# Side-chain preferences of an antibody against co-chaperone p23

The starting design was an antibody Fv that sat across the strands and adjoining loops of co-chaperone protein p23 from the PACMAD clade.

Target sequence: MIYAGWLCSPHPSTRWTQHSGFVFIVIEAPAAKDIKCILSPDGHFKFCAMGDDDLSYELDLELFDAINLEESKLTVGPRHITYLIKMADPKWWKRLLKEEGKPPAFLKIDSVSLS

Starting design: VH: QVQLVQSGAEVKKPGASVKVSCKASGYTSLFNLISWVRQAPGQGLEWMGVILNDLLKLYAQKLQGRVTMTTDTSTSTAYMELRSLRSDDTAVYYCARDSYDGMGVWGQGTTVTVSS VL: DIQMTQSPSSLSASVGDRVTITCRASEDIDDGLSWYQQKPGKAPKLLIYAADNLQTGVPSRFSGSGSGTDFTLTISSLQPEDFATYYCQQRDTLPTFGQGTKLEIK

Backbone model:
Amino acid sequence: MIYAGWLCSPHPSTRWTQHSGFVFIVIEAPAAKDIKCILSPDGHFKFCAMGDDDLSYELDLELFDAINLEESKLTVGPRHITYLIKMADPKWWKRLLKEEGKPPAFLKIDSVSLS
Amino acid sequence: QVQLVQSGAEVKKPGASVKVSCKASGYTSLFNLISWVRQAPGQGLEWMGVILNDLLKLYAQKLQGRVTMTTDTSTSTAYMELRSLRSDDTAVYYCARDSYDGMGVWGQGTTVTVSS
Amino acid sequence: DIQMTQSPSSLSASVGDRVTITCRASEDIDDGLSWYQQKPGKAPKLLIYAADNLQTGVPSRFSGSGSGTDFTLTISSLQPEDFATYYCQQRDTLPTFGQGTKLEIK
């Protein structure tokens, strides 16, 4: 039933951290297929993939600042997709997203104190 | 909770190498960034570098060429090797789990003494 | 490398005192600064991250402030267990620590 899958296009659980001018994003997408991940130099990040049982994953994020695409690296694992993103201007990001305020529920900081 | 346990104290001669291990146990995050920090006797903290498996290795500029950091994911162990040791490398060496909120979990420290 | 300069290098204070320790960065680091406490013979302990966020489990008498180049750690009412050395660390680029501030209790 395509309509139910379309309506249930959940945002995958996503964690992020930063270190030394890099942003690390991990997307939980078990058994993801047909992965499309687009990162623009201005910090626009789009992700979509097909999962099990007609589940689809979608993200559309405006990152805090510009990035260096050539020095960024995408790694696809069996349960996780990891994006190591180099900042265009290496500096501390107060938040992952350009938009201020409470982050979406699917997006969490990868904190040592929470592991 | 995460716990980091480091290898025991070492005594080395100038020109030798030392390899310190840092074994993680307990729950781990999706990222396991390990930073290494050293502290010479009576001195402050000095950041040495950070490793995330084979995705990222960054070293302090002063240590470039003398330090190598590696991991063994099958044993959840990080390693720091410092070569061409000098007397001013005498320090306590710490590993720490590093993340957005800083270095929140630290190993107990490994004393390395370099003397002739 | 971004240099971090702490003031004072050492400080004596009495239980109940308000204590202020400062940290200055050689470059604008926005709020990418953490504070650590280290007691003799022990590993450092994270107190504050991103300039003013209190780490879980740290007493509320600790607070941080500042942005850009000038940062402050404040202990509002000093307790006997606060005797330690305090370090700031910039996290804007490759991390570097301040030289430390030793807090002694009179």
């Amino acid at each position: 039933m395509i309509y139910a899958g379309w309506l249930c296009s959940p945002h995958p659980s996503t964690r992020w951290t930063q270190h030394s001018g890099f942003v690390f994003i991990v997307i939980e997408a078990p058994a993801a297929k047909d992965i499309k991940c687009i990162l623009s130099p201005d910090g626009h990040f789009k992700f979509c993939a097909m999962g099990d049982d007609d589940l689809s994953y979608e993200l559309d994020l405006e990152l805090f600042d510009a990035i260096n695409l050539e020095e960024s690296k995408l790694t696809v694992g069996p349960r996780h997709i990891t994006y190591l993103i180099k900042m265009a201007d290496p500096k501390w990001w107060k938040r992952l997203l350009k938009e201020e305020g409470k982050p979406p529920a699917f997006l969490k900081i990868d904190s040592v104190s929470l592991s | 909770q995460v716990q980091l346990v480091q290898s025991g104290a070492e005594v080395k001669k100038p020109g030798a190498s030392v390899k310190v291990s840092c074994k993680a146990s307990g729950y781990t995050s999706l990222f396991n960034l390990i930073s290494w920090v050293r502290q010479a006797p009576g001195q402050g903290l000095e950041w040495m570098g950070v490793i995330l498996n084979d995705l990222l290795k960054l070293y302090a500029q002063k240590l470039q060429g003398r330090v190598t950091m590696t991991t063994d994911t099958s044993t959840s162990t990080a390693y720091m090797e410092l070569r061409s040791l000098r007397s001013d490398d005498t320090a306590v060496y710490y590993c720490a789990r590093d993340s957005y909120d800083g270095m929140g979990v630290w190993g107990q420290g490994t004393t390395v003494t370099v003397s002739s | 490398d971004i240099q971090m300069t702490q003031s004072p290098s050492s400080l004596s204070a009495s239980v109940g005192d308000r204590v202020t320790i400062t940290c200055r960065a050689s470059e604008d680091i926005d709020d990418g600064l953490s504070w650590y406490q280290q007691k003799p013979g022990k590993a450092p302990k994270l107190l504050i991250y991103a300039a003013d966020n209190l780490q879980t489990g740290v007493p509320s008498r600790f607070s941080g402030s500042g942005s850009g180049t000038d940062f402050t750690l404040t202990i509002s009412s000093l307790q006997p267990e606060d005797f330690a050395t305090y370090y700031c660390q910039q996290r804007d680029t490759l991390p570097t620590f301040g030289q430390g501030t030793k807090l002694e209790i009179k």

Heavy- and light-chain residues are marked HC and LC, unmarked residues belong to the target, and numbering is sequential along each chain. CDR-H1 and CDR-H2 covered a hydrophobic patch formed by target F22, F24 and V26. CDR-H3 reached target H19 and the segment around V112, while the light chain met the loop containing target W92. All structures and binding effects were predicted by computation, and none was measured.

## CDR-H1 and the CDR3 loops

According to the prediction, the HC F31K/LC R91V mutant bound worse than the starting design, the initial reference. HC F31 had rested against target T17, F24, I25, V26 and D110, whereas lysine only grazed D110. Valine gave up the contact of LC R91 with target W92, and the pose shifted. Either loss of packing could have been responsible.

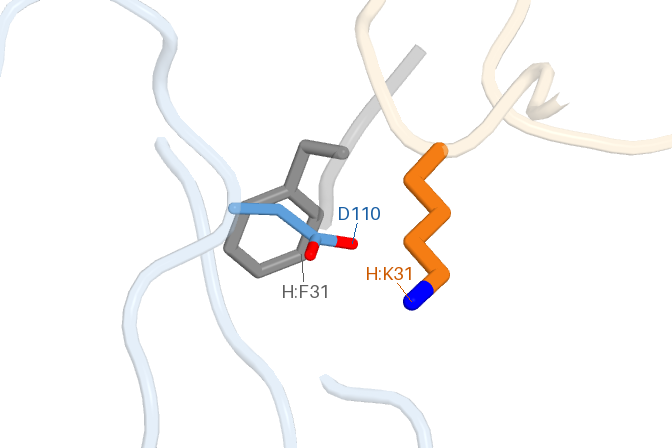
HC F31K is shown near target D110, with the old binder laid onto the new pose, the old side chain gray, the new one orange and the target blue. Throughout, dashed lines are the polar contacts of just the one model drawn; the discussion ignores those that don't recur across predictions.

Predicted affinity after LC D92S was improved, and this mutant became the reference. Serine kept the hydrogen bond to the backbone of target W92 but no longer leaned on K91. A small, neutral group may have been cheaper to desolvate than a carboxylate, although the contacts alone did not explain the gain.

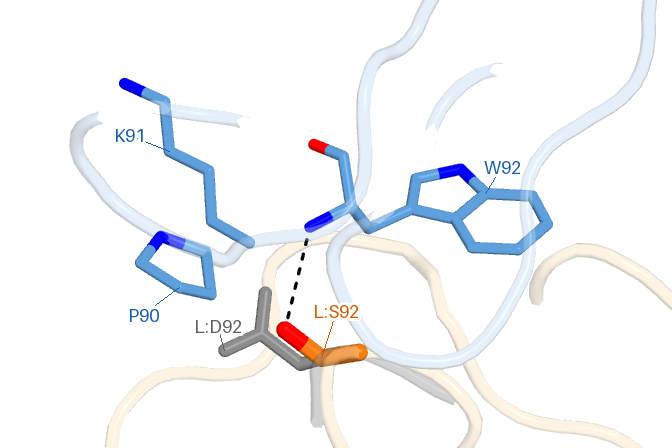
LC D92S is shown with target P90, K91 and W92.

For HC D101Y/LC S92Y, the computed verdict was an impaired binder. HC Y101 extended its contacts from target S111 to I109 and L114, and LC Y92 lay against K91 and W92. Nearby, HC S99 exchanged a hydrogen bond to the V112 backbone for one to S113. The added aromatic packing apparently did not repay its costs.

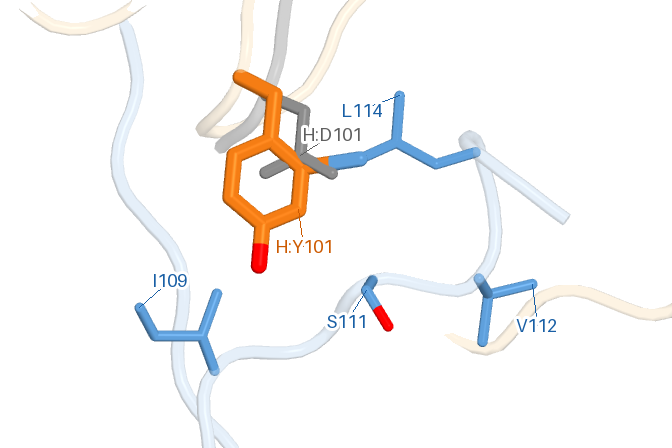
HC D101Y is shown with target I109, S111, V112 and L114.

## The strand face and its borders

With HC V50Q in place, the modelled binder fell far short of the reference. Valine had packed against target H19, but the mutant could not be placed reliably on the target. A longer, polar side chain may have fitted poorly there.

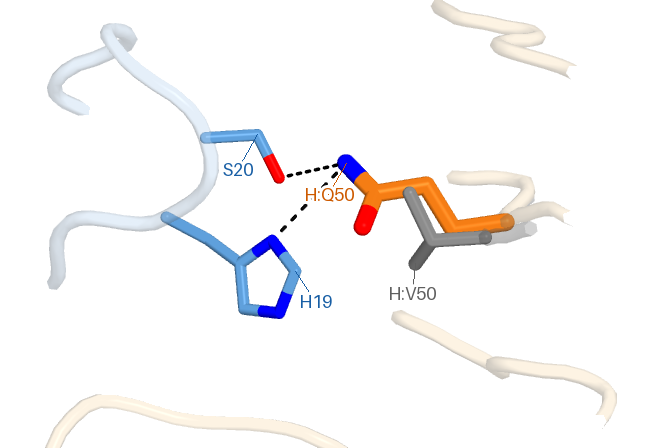
HC V50Q is shown with target H19 and S20.

The predicted effect of HC F31S/LC D30F on binding was negative. Serine reduced the broad contacts of HC F31 to a brush with target D110, while LC F30 traded a salt bridge with K94 for packing against P90 and K91. The binder also moved, and HC S29 lost its hydrogen bond to D110. Neither change could be blamed alone.

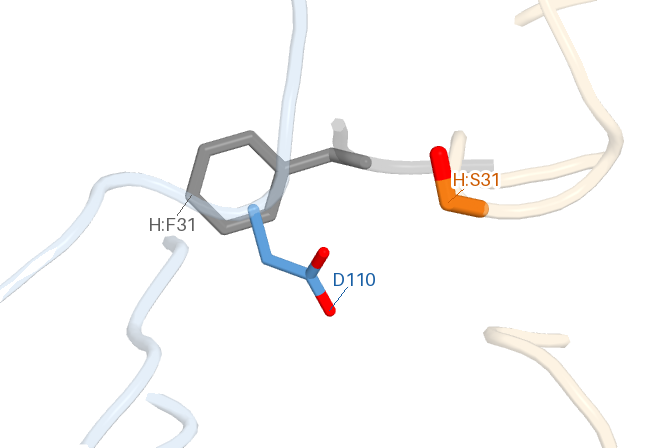
HC F31S is shown near target D110, with the old binder laid onto the new pose.

HC L30P/HC F31I was predicted to strengthen binding, and both changes entered the reference. Proline touched target V26 and H80 where leucine had touched R15 and V26. Isoleucine retained T17, F24, V26 and D110 but released R15, W16 and I25. Proline may have stiffened the loop, or the compact isoleucine may have suited the hydrophobic patch better; their contributions were not separated.

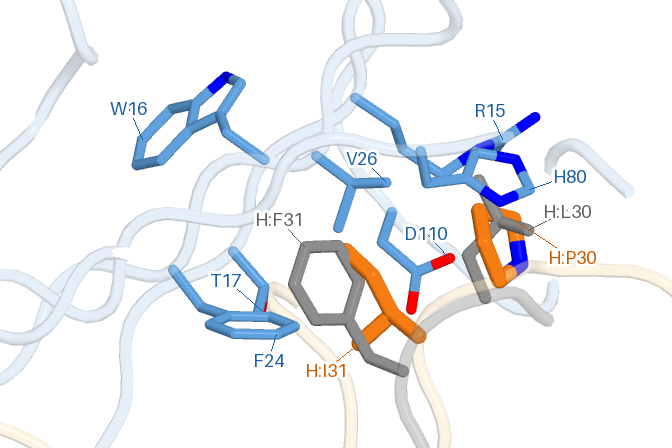
HC L30P/HC F31I is shown with target residues including T17, F24, V26, H80 and D110.

According to the prediction, the HC I31F/LC S92Y mutant bound far worse than this new reference. Phenylalanine recovered target R15, W16 and I25, and tyrosine added packing against K91 and W92. Elsewhere, HC L33 left H19, HC L56 left L84, and HC R97 lost a salt bridge with D110. One or both rings may have gained local contact at the expense of the wider fit.

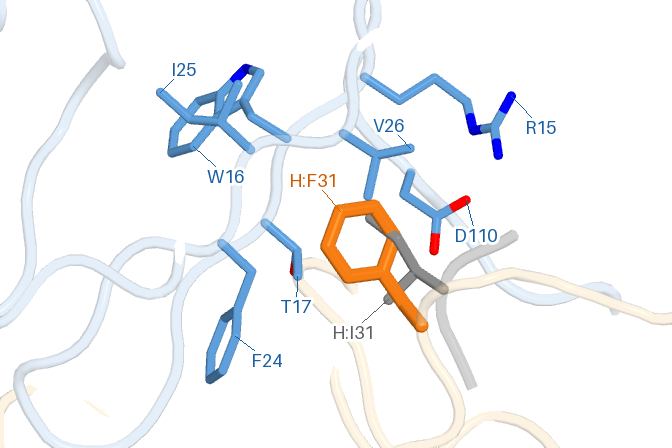
HC I31F is shown with target R15, W16, T17, F24, I25, V26 and D110.

Computed affinity after LC L94V was essentially unchanged, and the reference was kept. Both side chains only skimmed target S20, so shortening this peripheral residue probably removed little of value.

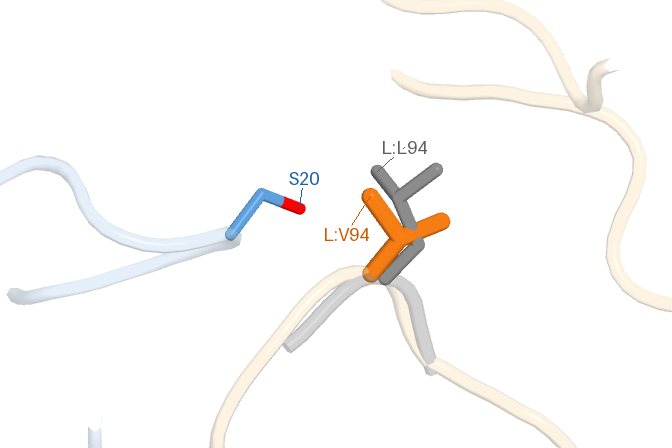
LC L94V is shown beside target S20.

For HC I31F/LC G32I, the modelled verdict was an impaired binder. Phenylalanine again reached target R15 and W16, and LC I32 pressed against W92, which glycine had scarcely met. However, HC P30 lost H80, HC L56 lost L84, and the HC Y100 backbone lost its hydrogen bond to T17. Added bulk again seemed to disturb other contacts.

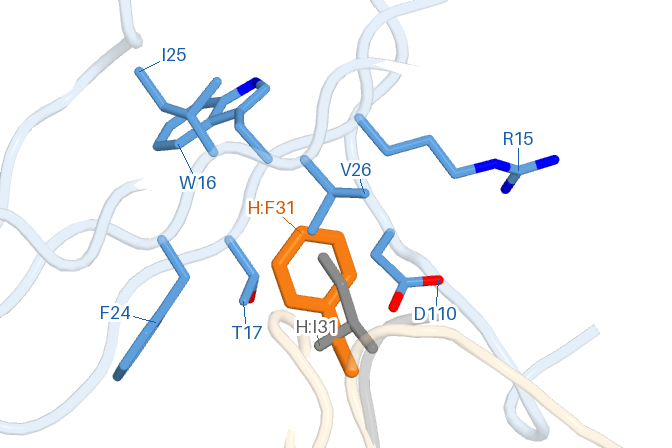
HC I31F is shown with target R15, W16, T17, F24, V26 and D110.

## Around target H19 and F24

With HC D98A in place, the binder roughly matched the reference in the prediction, and the change was not retained. Aspartate had packed against target H19 and hydrogen-bonded to it, while alanine hardly reached it. LC D30 lost its salt bridge and LC S92 its hydrogen bond, but new contacts, including LC R91 with H19 and LC A50 with W92, may have compensated.

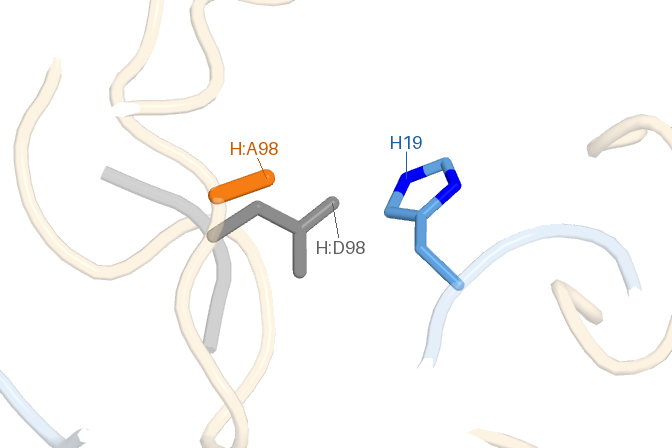
HC D98A is shown beside target H19.

The expected effect of HC L52Y on binding was about neutral, so leucine stayed. Leucine had contacted only target F24; tyrosine also reached T17, V26 and D110, hydrogen-bonding to the last. The pose shifted, separating HC P30 from V26 and H80 and breaking the bond between HC S29 and D110. Tyrosine thus appeared to take over contacts that CDR-H1 had supplied.

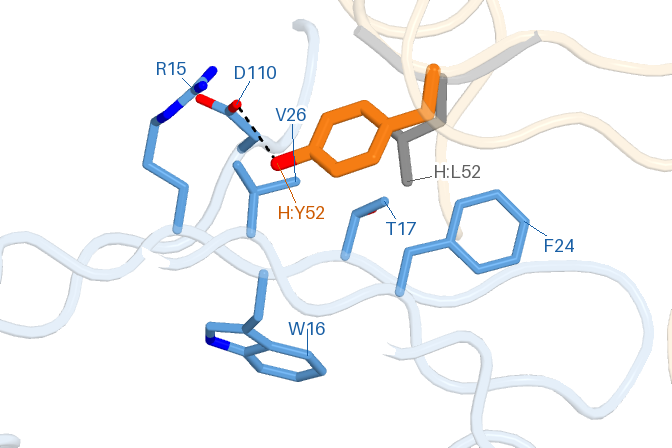
HC L52Y is shown with target residues including T17, F24, V26 and D110, with the old binder laid onto the new pose.

HC L33F/HC V50I was predicted to make binding much weaker. Both positions still contacted target H19, and phenylalanine added T17 and F24, but HC D98 ceased to pack against H19. Because both replacements were hydrophobic and larger, crowding around the histidine was a plausible cause.

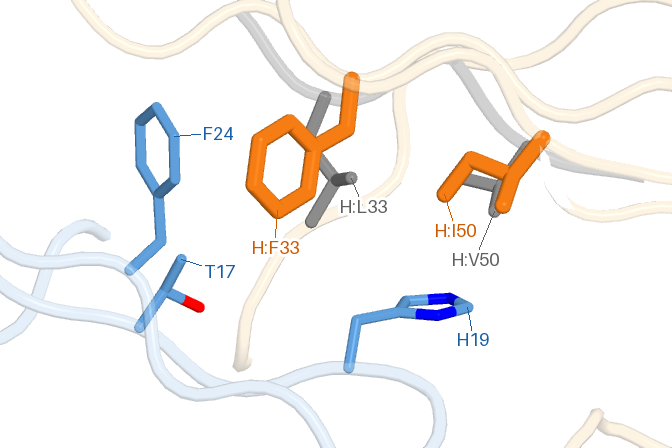
HC L33F/HC V50I is shown with target T17, H19 and F24.

## The CDR-H3 tip

According to the prediction, the HC Y100G mutant bound better than the reference, which it replaced. Tyrosine had lain against target W16, W92 and I109, whereas glycine made only glancing contacts. The backbone hydrogen bond to T17 passed from HC Y100 to HC S99, which also gained contact with S111. Removing the ring may have let the loop settle more comfortably.

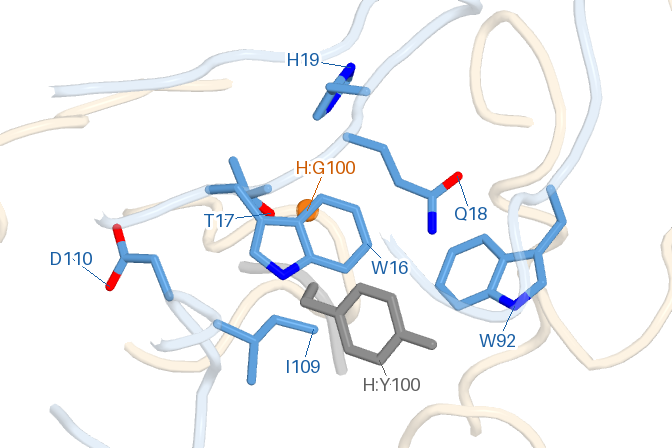
HC Y100G is shown with target residues including W16, T17, W92 and I109.

Predicted affinity after HC G100T was reduced. Threonine, unlike glycine, packed against target T17 and I109 and hydrogen-bonded to Q18. It also reclaimed the backbone bond to T17 from HC S99, which lost its packing against S111 and V112. Together with the tyrosine result, this suggested that a side chain here kept the neighbouring serine from its more favorable placement.

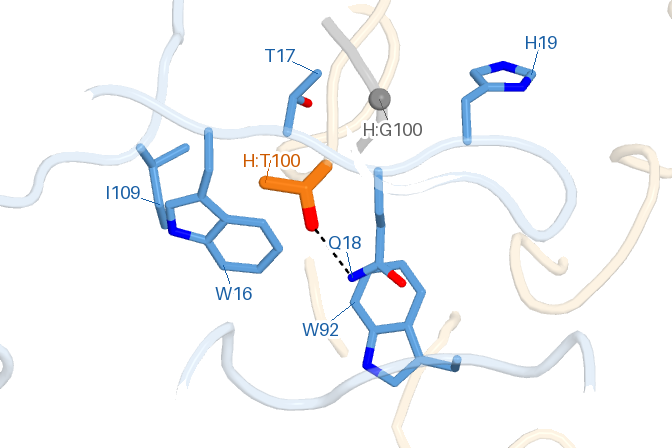
HC G100T is shown with target residues including T17, Q18 and I109.

## The strand face and the target W92 loop

For HC L52N/LC L94S, the computed verdict was a roughly equivalent binder, and neither change was kept. Asparagine rested on target F24 as leucine had, and serine likewise remained at the fringe of S20. Both positions again appeared tolerant, this time of polar groups.

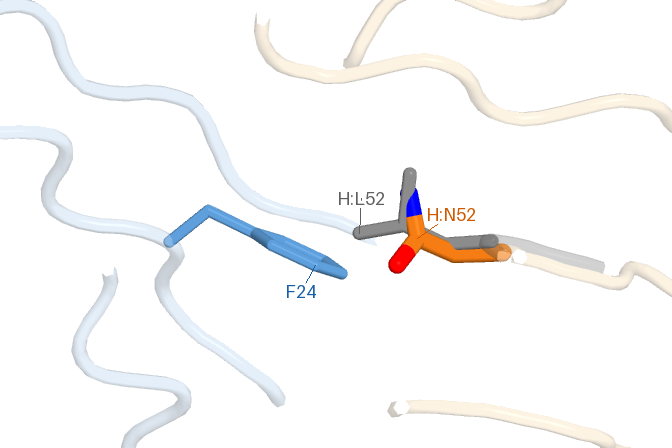
HC L52N is shown beside target F24.

With HC S35H/LC D30S in place, the binder was predicted to underperform the reference by a wide margin. HC S35 had lightly touched target H19, while LC D30 had packed against W92 and K94 and formed a salt bridge with the latter. No dependable pose emerged, so crowding near H19 and loss of the charge pair remained conjectures.

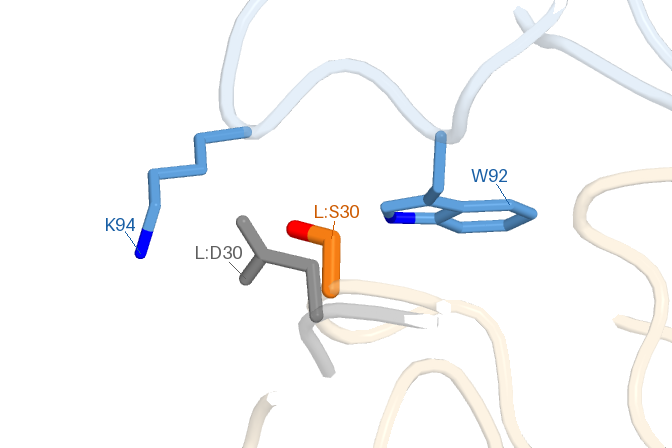
LC D30S is shown with target W92 and K94.

## The interface as a whole

The best design carried HC L30P/HC F31I/HC Y100G/LC D92S. It was predicted to bind far better than the starting design, and its interface was modelled with confidence.

Final design: VH: QVQLVQSGAEVKKPGASVKVSCKASGYTSPINLISWVRQAPGQGLEWMGVILNDLLKLYAQKLQGRVTMTTDTSTSTAYMELRSLRSDDTAVYYCARDSGDGMGVWGQGTTVTVSS VL: DIQMTQSPSSLSASVGDRVTITCRASEDIDDGLSWYQQKPGKAPKLLIYAADNLQTGVPSRFSGSGSGTDFTLTISSLQPEDFATYYCQQRSTLPTFGQGTKLEIK

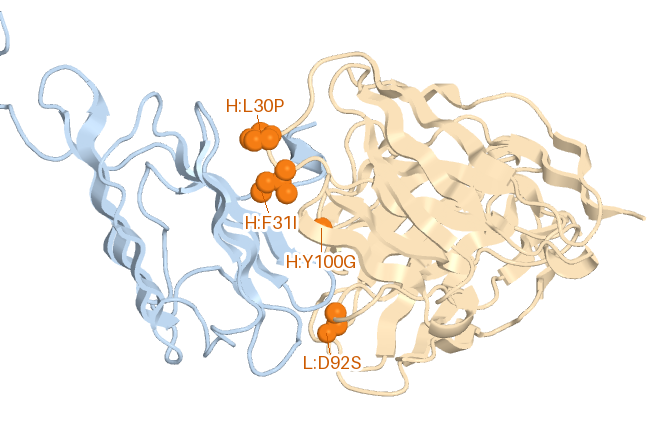
The whole final complex is shown with the target pale blue, the binder pale orange and the side chains that differ from the start as orange spheres.

The predictions favored compact hydrophobic cover for the target's strands: HC P30 and HC I31 together over F24 and V26, beside the unvaried HC L56 and HC L58 on F22. At target H19 they favored the modest aliphatic side chains of HC L33 and HC V50. In CDR-H3, glycine was preferred at HC 100, with HC S99 and HC D101 engaging T17, S111 and V112. On the W92 loop, the preferred design paired a small, neutral LC S92 with an acidic LC D30 facing K94, although that charge was never tested alone.

HC 52, HC 98 and LC 94 tolerated the replacements tried. The predictions argued against glutamine at HC 50 and threonine or tyrosine at HC 100. Paired changes also cast doubt on polar residues at HC 31, tyrosine at LC 92 or HC 101, and added bulk near target H19. Overall, they favored side chains small enough to let neighbouring contacts form over larger ones that touched more of the target.